The target is a phage tail protein from an archaeal source, and the sequence used here may be just one domain of it. The binding site combines a helical face with the edge of a neighbouring β-strand, so a binder has both side chains to cover and backbone to pair with.

Target sequence: MEANECYIANVGKDWHKIANCNVHMNVKRRLQRTVVRGAEGDDLLDEGAESAVYTITGSMSMDEYKQMLDIFRGGQPWFHDPFEDKQMKVLFSSIDYDSASGAYEFILVEDAEQHEIKS

Starting design, a 63-residue minibinder: GPPPPPSRRELLEELFEERKEAIKEGRGEVLPDGKVILYNDFGNASTISFSEEDFREFLRRLQ

Nothing here has been measured at the bench, and every structure and outcome comes from computational prediction.

The target's helical face presents Met62, Tyr65, Leu69 and Phe72 among the charged Asp63, Lys66, Asp70 and Arg73, while its strand runs from Leu91 to Asp98 and continues into a loop at Ser99. The starting binder lays its first helix across the helical face and pairs its third strand with the target's strand. Each variant is built on, and compared with, the best design so far, which I'll call the template.

The first variant combines Glu14→Met, Glu18→Asp and Ser49→Tyr, and the calculations indicate that it favors complex formation. On the binder's helix, Met14 still rests against the target's Lys66 but gives up the glutamate's salt bridge. Asp18 keeps the salt bridge to the target's Arg73 with a shorter side chain that no longer packs against it. On the strand, Tyr49 retains serine's backbone hydrogen bonds to the target's Tyr97 and Ser99 and still lies against Asp98. The contacts don't explain the gain, and no single mutation can be credited from this variant. All three go into the template.

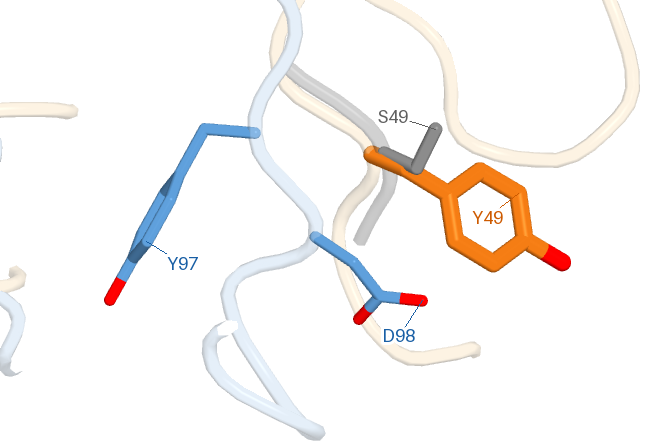
Ser49→Tyr beside the target's Tyr97 and Asp98, with the old side chain in gray, the new one in orange and target residues in blue. Only one of the repeated predictions is pictured each time, with dashes for its possible hydrogen bonds; a bond that most other predictions lack is treated as absent in the text.

With Arg8→Glu and Leu12→Ile, the predicted interaction suffers badly. Both of the original helix residues lean on the target's Met62, whereas the variant cannot be placed on the target with confidence, so there are no new contacts to read. Reversing a charge and putting a β-branched residue in a helix could each disturb the cover over that methionine, but their effects can't be separated.

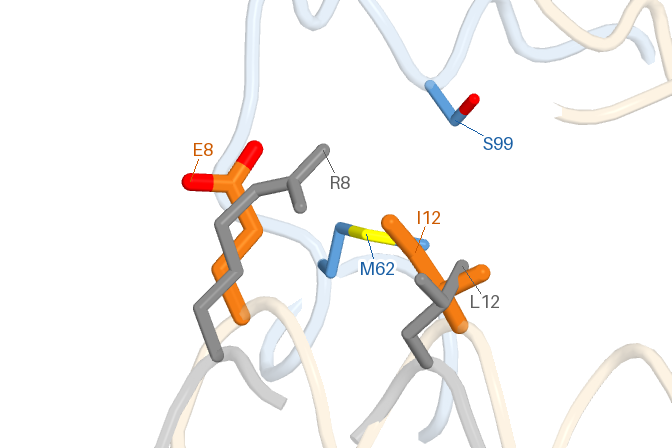
Arg8→Glu and Leu12→Ile, shown with the target's Met62 and Ser99.

For Leu15→Ile with Leu38→Asn, the computed outcome is a large loss. Ile15 touches the target's Met62 and Tyr65 just as leucine does. On the binder's second strand, Leu38 lies against the target's Arg73, while the polar Asn38 only grazes it. The hydrogen bond from the binder's Ser46 to the target's Tyr65 also disappears. Poorer nonpolar packing is a plausible cause, though either mutation could be responsible.

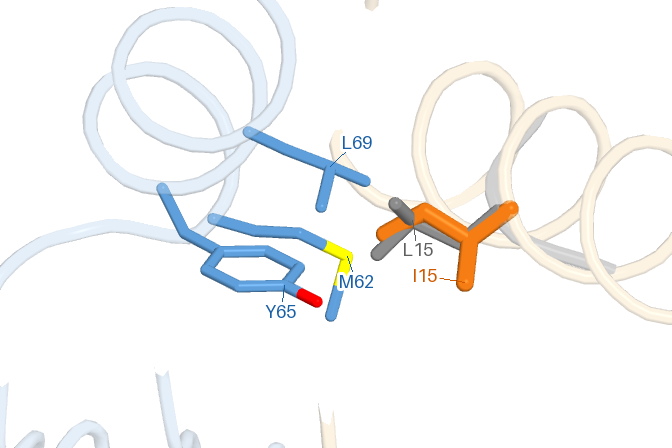
Leu15→Ile, shown with the target's Met62, Tyr65 and Leu69.

Tyr49→Ile, on its own, is calculated to strongly disfavor complex formation. The tyrosine pairs through its backbone with the target's Tyr97 and Ser99 and rests on Asp98, but with isoleucine no reliable binding mode emerges. Isoleucine usually suits β-strands and offers the same backbone groups, so the tyrosine side chain seems to supply something beyond hydrophobicity.

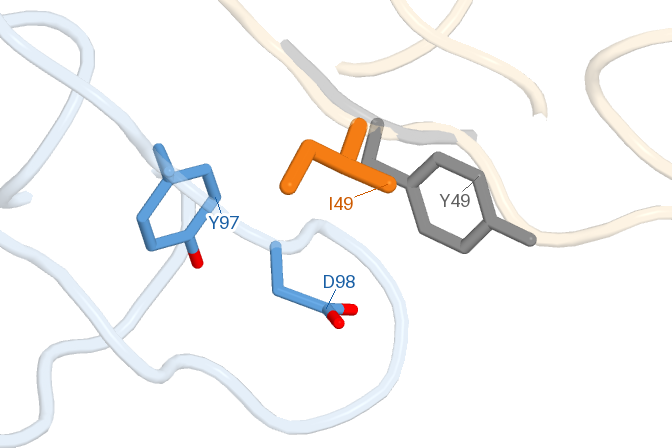
Tyr49→Ile next to the target's Tyr97 and Asp98.

The modelled interaction of the Tyr49→Ser variant suffers heavily. This restores the starting residue, yet the model no longer settles on a position for the binder. Serine makes the same strand contacts as tyrosine in the starting design, so the contacts alone give no explanation. With Met14 and Asp18 present, tyrosine evidently matters, perhaps because its ring offers a broader surface to the target's Asp98.

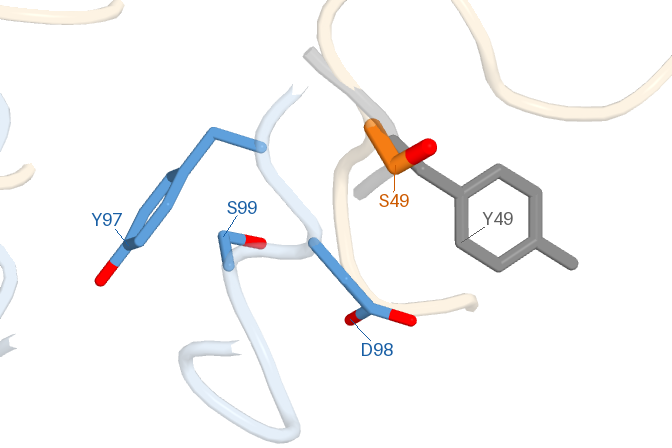
Tyr49→Ser overlaid on the earlier design's pose, with the target's Tyr97, Asp98 and Ser99.

Combining Leu12→Ile, Met14→Phe and Asp18→Asn gives a steep predicted loss in engagement. In the template these helix residues meet the target's Met62, Lys66 and Arg73, respectively, and the variant's placement is too uncertain to say what survives. Asparagine lacks the charge needed for the Arg73 salt bridge, and phenylalanine is bulkier and stiffer than methionine. Leu12→Ile has now appeared in two unfavorable variants, though in neither by itself.

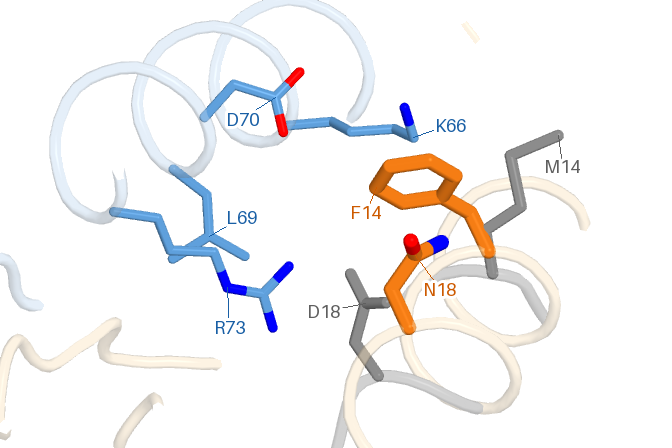
Met14→Phe and Asp18→Asn overlaid on the earlier design's pose, with the target's Lys66, Leu69, Asp70 and Arg73.

The calculations put Arg8→Lys with Asp18→Glu and Ala45→Leu far behind the template. The original residues provide packing on the target's Met62, the salt bridge to Arg73 and backbone pairing with Ile95, and none of this can be followed in the variant's uncertain complex. Both helix mutations preserve charge, which hints that size or shape is at issue somewhere among the three.

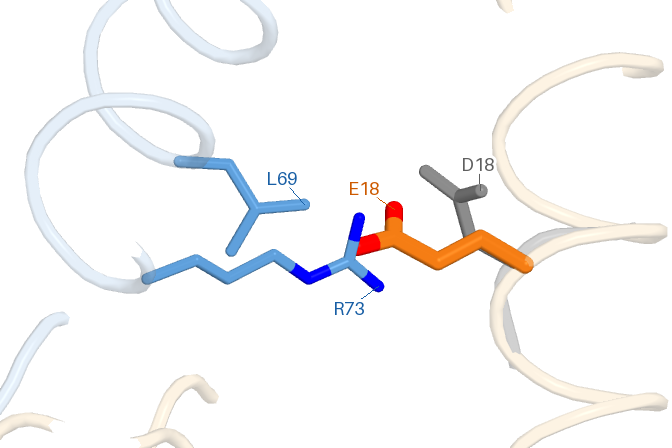
Asp18→Glu overlaid on the earlier design's pose, with the target's Leu69 and Arg73.

In the Phe42→Tyr and Thr47→Tyr variant, the predicted interaction suffers severely. The binder's Phe42 sits in a loop against the target's Gly75, and Thr47 pairs through its backbone with Ile95 and Tyr97. No dependable arrangement is found after the change. The added hydroxyl might fit the loop contact poorly, or a large ring might not suit the middle of the paired strand.

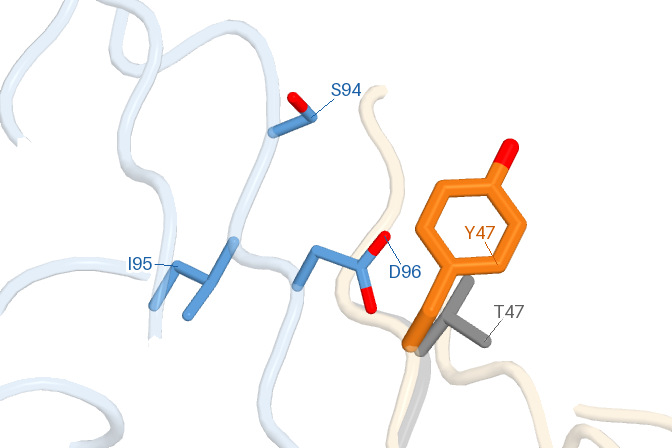
Thr47→Tyr alongside the target's Ser94, Ile95 and Asp96.

The computed result of Leu11→Met is a large loss. Leu11 sits on the binder's helix against the target's Met62 and Asp63, and the methionine version has no well-defined docking. Since both side chains are nonpolar and similar in volume, I infer that leucine's particular shape matters here.

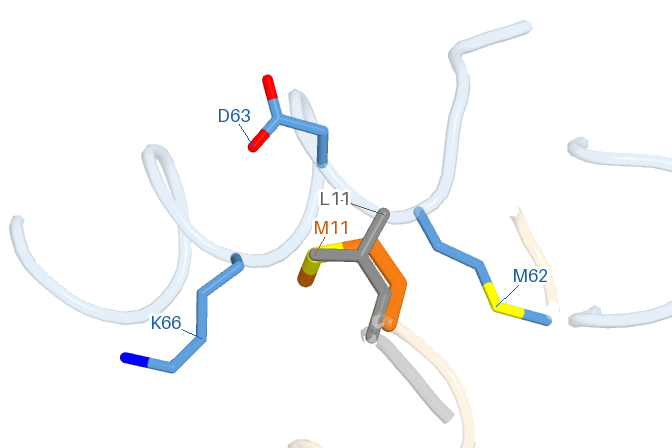
Leu11→Met near the target's Met62, Asp63 and Lys66.

Asp18→Glu, now alone, is predicted to strongly disfavor the complex. Aspartate forms the salt bridge with the target's Arg73, while one extra methylene leaves the binder's position unresolved. Glutamate does make that bridge in the starting design, so the preference for the shorter acid seems to depend on the accompanying Met14 and Tyr49. Restoring an old residue need not be harmless once the rest of a design has changed.

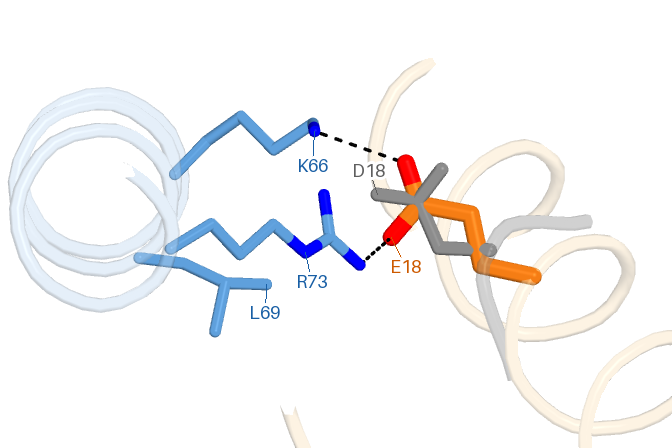
Asp18→Glu, shown with the target's Lys66, Leu69 and Arg73.

With Leu12→Gln, the modelled interaction suffers greatly. Leucine's contact with the target's Met62 gives way to a complex that can't be modelled with assurance. Glutamine is comfortable in helices, so the likelier problem is a polar amide where a nonpolar side chain had covered the methionine.

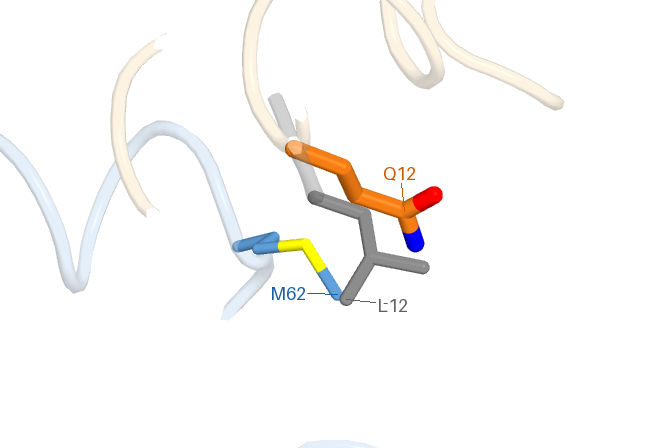
Leu12→Gln overlaid on the earlier design's pose, with the target's Met62.

For Asn44→Leu, the predicted outcome is a major loss. Asn44 begins the binder's third strand and touches the target's Phe72 and Ser93, whereas leucine yields no trustworthy complex. Having an aromatic neighbour is evidently not enough to make a hydrophobic residue welcome. Asparagine may help shape the adjoining turn, although the contacts don't establish that.

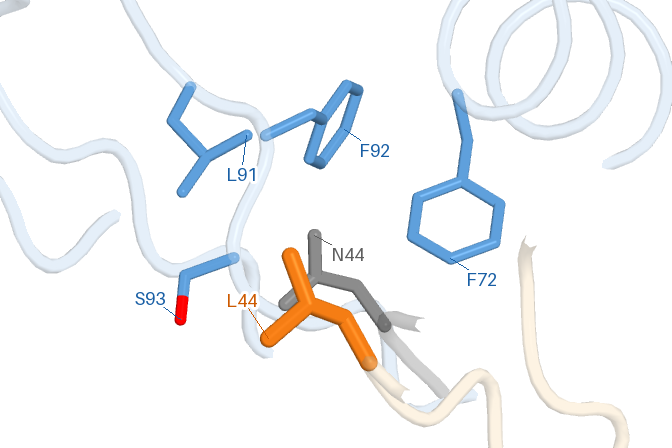
Asn44→Leu among the target's Phe72, Leu91, Phe92 and Ser93.

Ala45→Leu, taken singly, is calculated to disfavor complex formation by a wide margin. Alanine pairs with the target's Ile95 through its backbone, and with leucine the binder finds no clear position. The larger side chain may interfere with the close approach of the strands. This mutation and Asp18→Glu are thus each damaging alone, so the earlier variant containing both says little about Arg8→Lys.

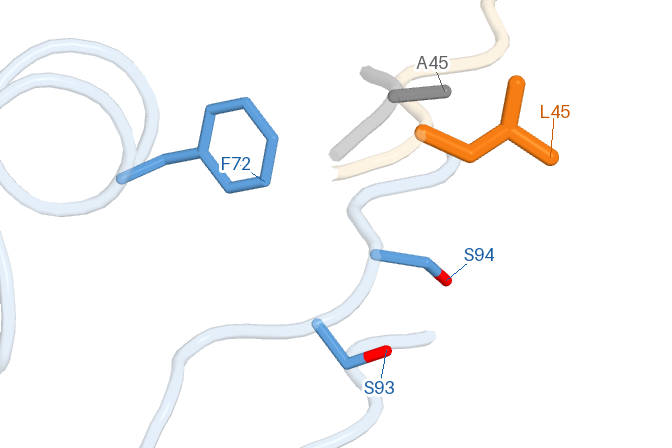
Ala45→Leu near the target's Phe72, Ser93 and Ser94.

The predicted interaction of the Ser46→Ala variant benefits greatly. On the binder's third strand, Ser46 hydrogen-bonds to the target's Tyr65 and touches Phe72. Alanine gives up the hydrogen bond and keeps the Phe72 contact. With the target's Leu69 and Ile95 also nearby, this is a largely nonpolar spot, and burying a hydroxyl there probably costs more than the bond repays. Ala46 joins the template.

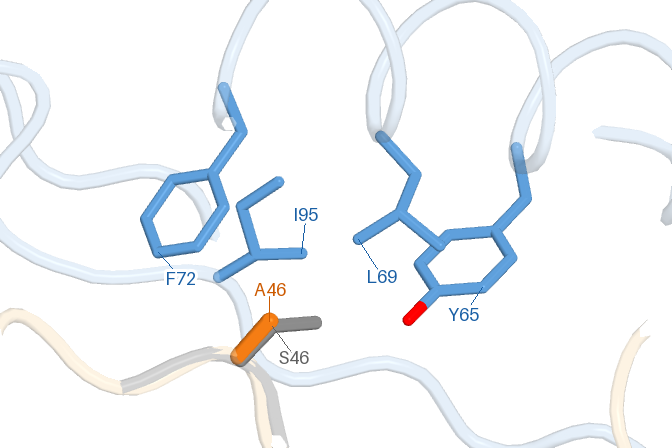
Ser46→Ala surrounded by the target's Tyr65, Leu69, Phe72 and Ile95.

Leu11→Ile with Arg27→His produces a large computed loss. Leu11 contacts the target's Met62 and Asp63, while the binder's loop residue Arg27 sits close to the like-charged Arg73. Histidine should ease that repulsion, but the variant gives no convincing complex in which to check. A need for leucine's shape would fit both this result and Leu11→Met, though Arg27 may have a role of its own.

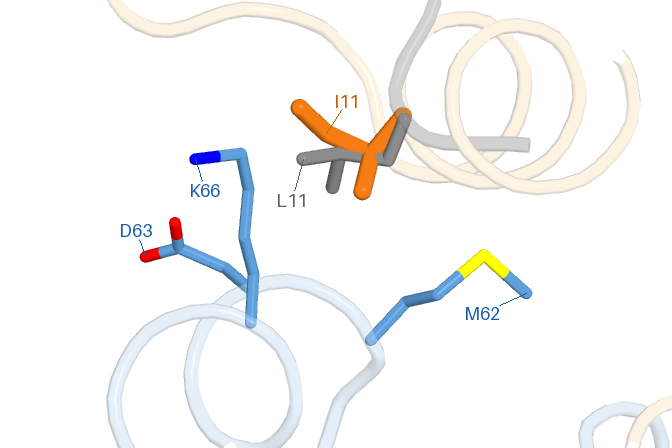
Leu11→Ile overlaid on the earlier design's pose, with the target's Met62, Asp63 and Lys66.

The calculations indicate that Arg19→Tyr with Ser51→Pro favors complex formation. On the helix, Tyr19 hydrogen-bonds to the target's Tyr65 as arginine did and adds packing against Leu69. In the loop after the third strand, Ser51 only brushes the target's Ser99 and Ala100, while Pro51 settles against Ala100 and may stiffen the loop. The binder's Leu15 also gains contact with the target's Lys66, and Asp18 forms a salt bridge to that lysine, at the price of lying near the like-charged Asp70. Fuller packing plausibly contributes, but the credit can't be divided. Both mutations are carried forward.

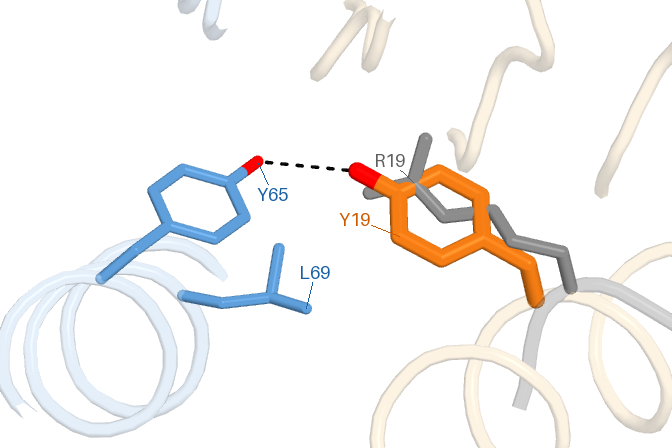
Arg19→Tyr with the target's Tyr65 and Leu69.

With Leu15→Glu, Asn40→Glu and Tyr49→His, the modelled interaction suffers badly, and the binder's placement becomes unreliable. Leu15 had covered the target's Met62, Tyr65 and Lys66, so glutamate brings a charge into a mostly nonpolar contact. Asn40 had touched the target's Phe72 and hydrogen-bonded to its backbone, and a glutamate side chain cannot ordinarily donate such a bond. Histidine puts a smaller ring where Tyr49 met the target's Asp98. Any of these could contribute.

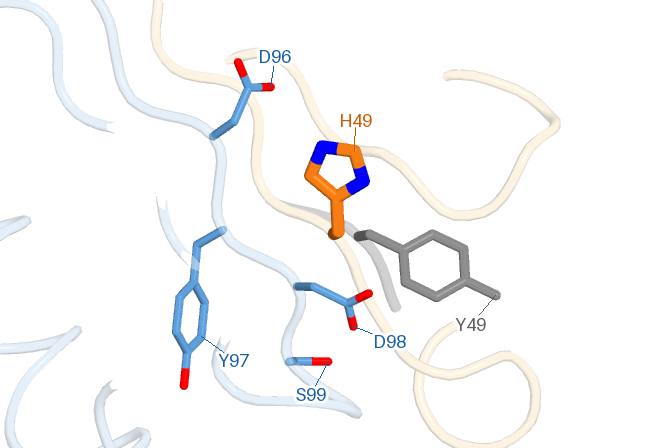
Tyr49→His overlaid on the earlier design's pose, with the target's Asp96, Tyr97, Asp98 and Ser99.

For Leu38→Pro with Ile48→Leu, the predicted outcome is a large loss. In the template, Leu38 lies across the target's Leu69, Phe72 and Arg73, and Ile48 meets Tyr65, Tyr97 and Ser99. The variant has no credible docked arrangement. Proline lacks a backbone NH and could disrupt the binder's second strand, while leucine changes the branching at position 48, and neither is tested alone.

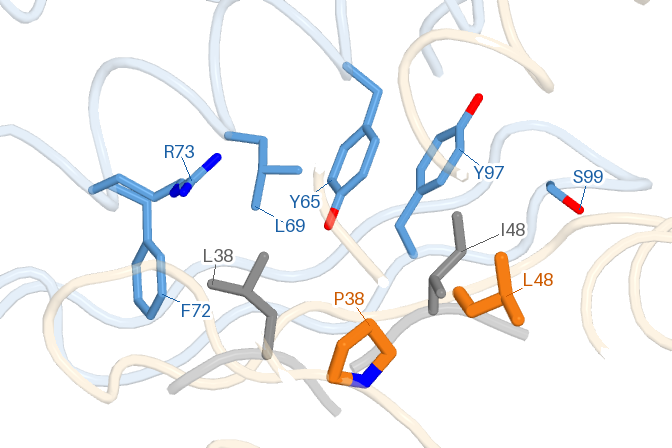
Ile48→Leu and Leu38→Pro overlaid on the earlier design's pose, with the target's Tyr65, Leu69, Phe72, Arg73, Tyr97 and Ser99.

The best design overall carries Glu14→Met, Glu18→Asp, Arg19→Tyr, Ser46→Ala, Ser49→Tyr and Ser51→Pro. It is predicted to engage the target far better than the starting design, with a confidently modelled interface.

Final sequence: GPPPPPSRRELLEMLFEDYKEAIKEGRGEVLPDGKVILYNDFGNAATIYFPEEDFREFLRRLQ

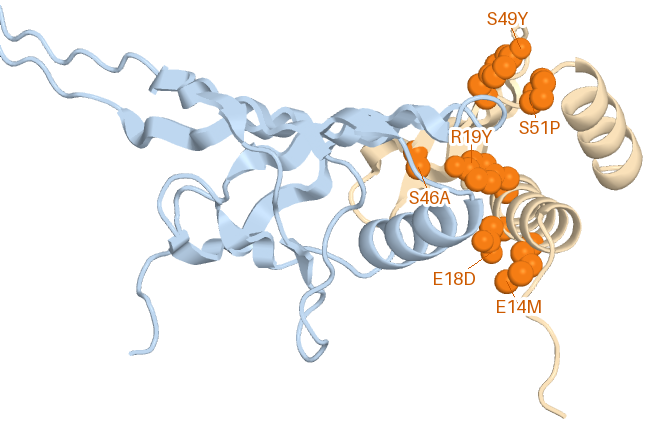
The whole final complex, with the target in pale blue, the binder in pale orange and side chains that differ from the start as orange spheres.

For this target, the predictions favor a binder that pairs a strand with the target's Ile95, Tyr97 and Ser99 while covering the helical face with closely fitted side chains. Along that binder strand, they favor asparagine at 44, a small residue at 45, alanine at 46 against the target's Phe72 and Ile95, and tyrosine at 49 over Asp98. On the binder's helix, they favor leucines at 11 and 12 against the target's Met62 and a short acid at 18 between Lys66 and Arg73.

Tyr19 and Pro51 are favored as a pair, extending the binder's packing to the target's Leu69 and Ala100. The binder's Arg8, Leu15, Leu38, Asn40, Phe42, Thr47 and Ile48 also carry the modelled interface and are sensible to keep, though they are only ever changed alongside other residues. The predictions argue against polar side chains at 12 and 46, leucine at 44 or 45, and assuming that a conservative swap is safe, since even Leu11→Met and Asp18→Glu bring large computed losses.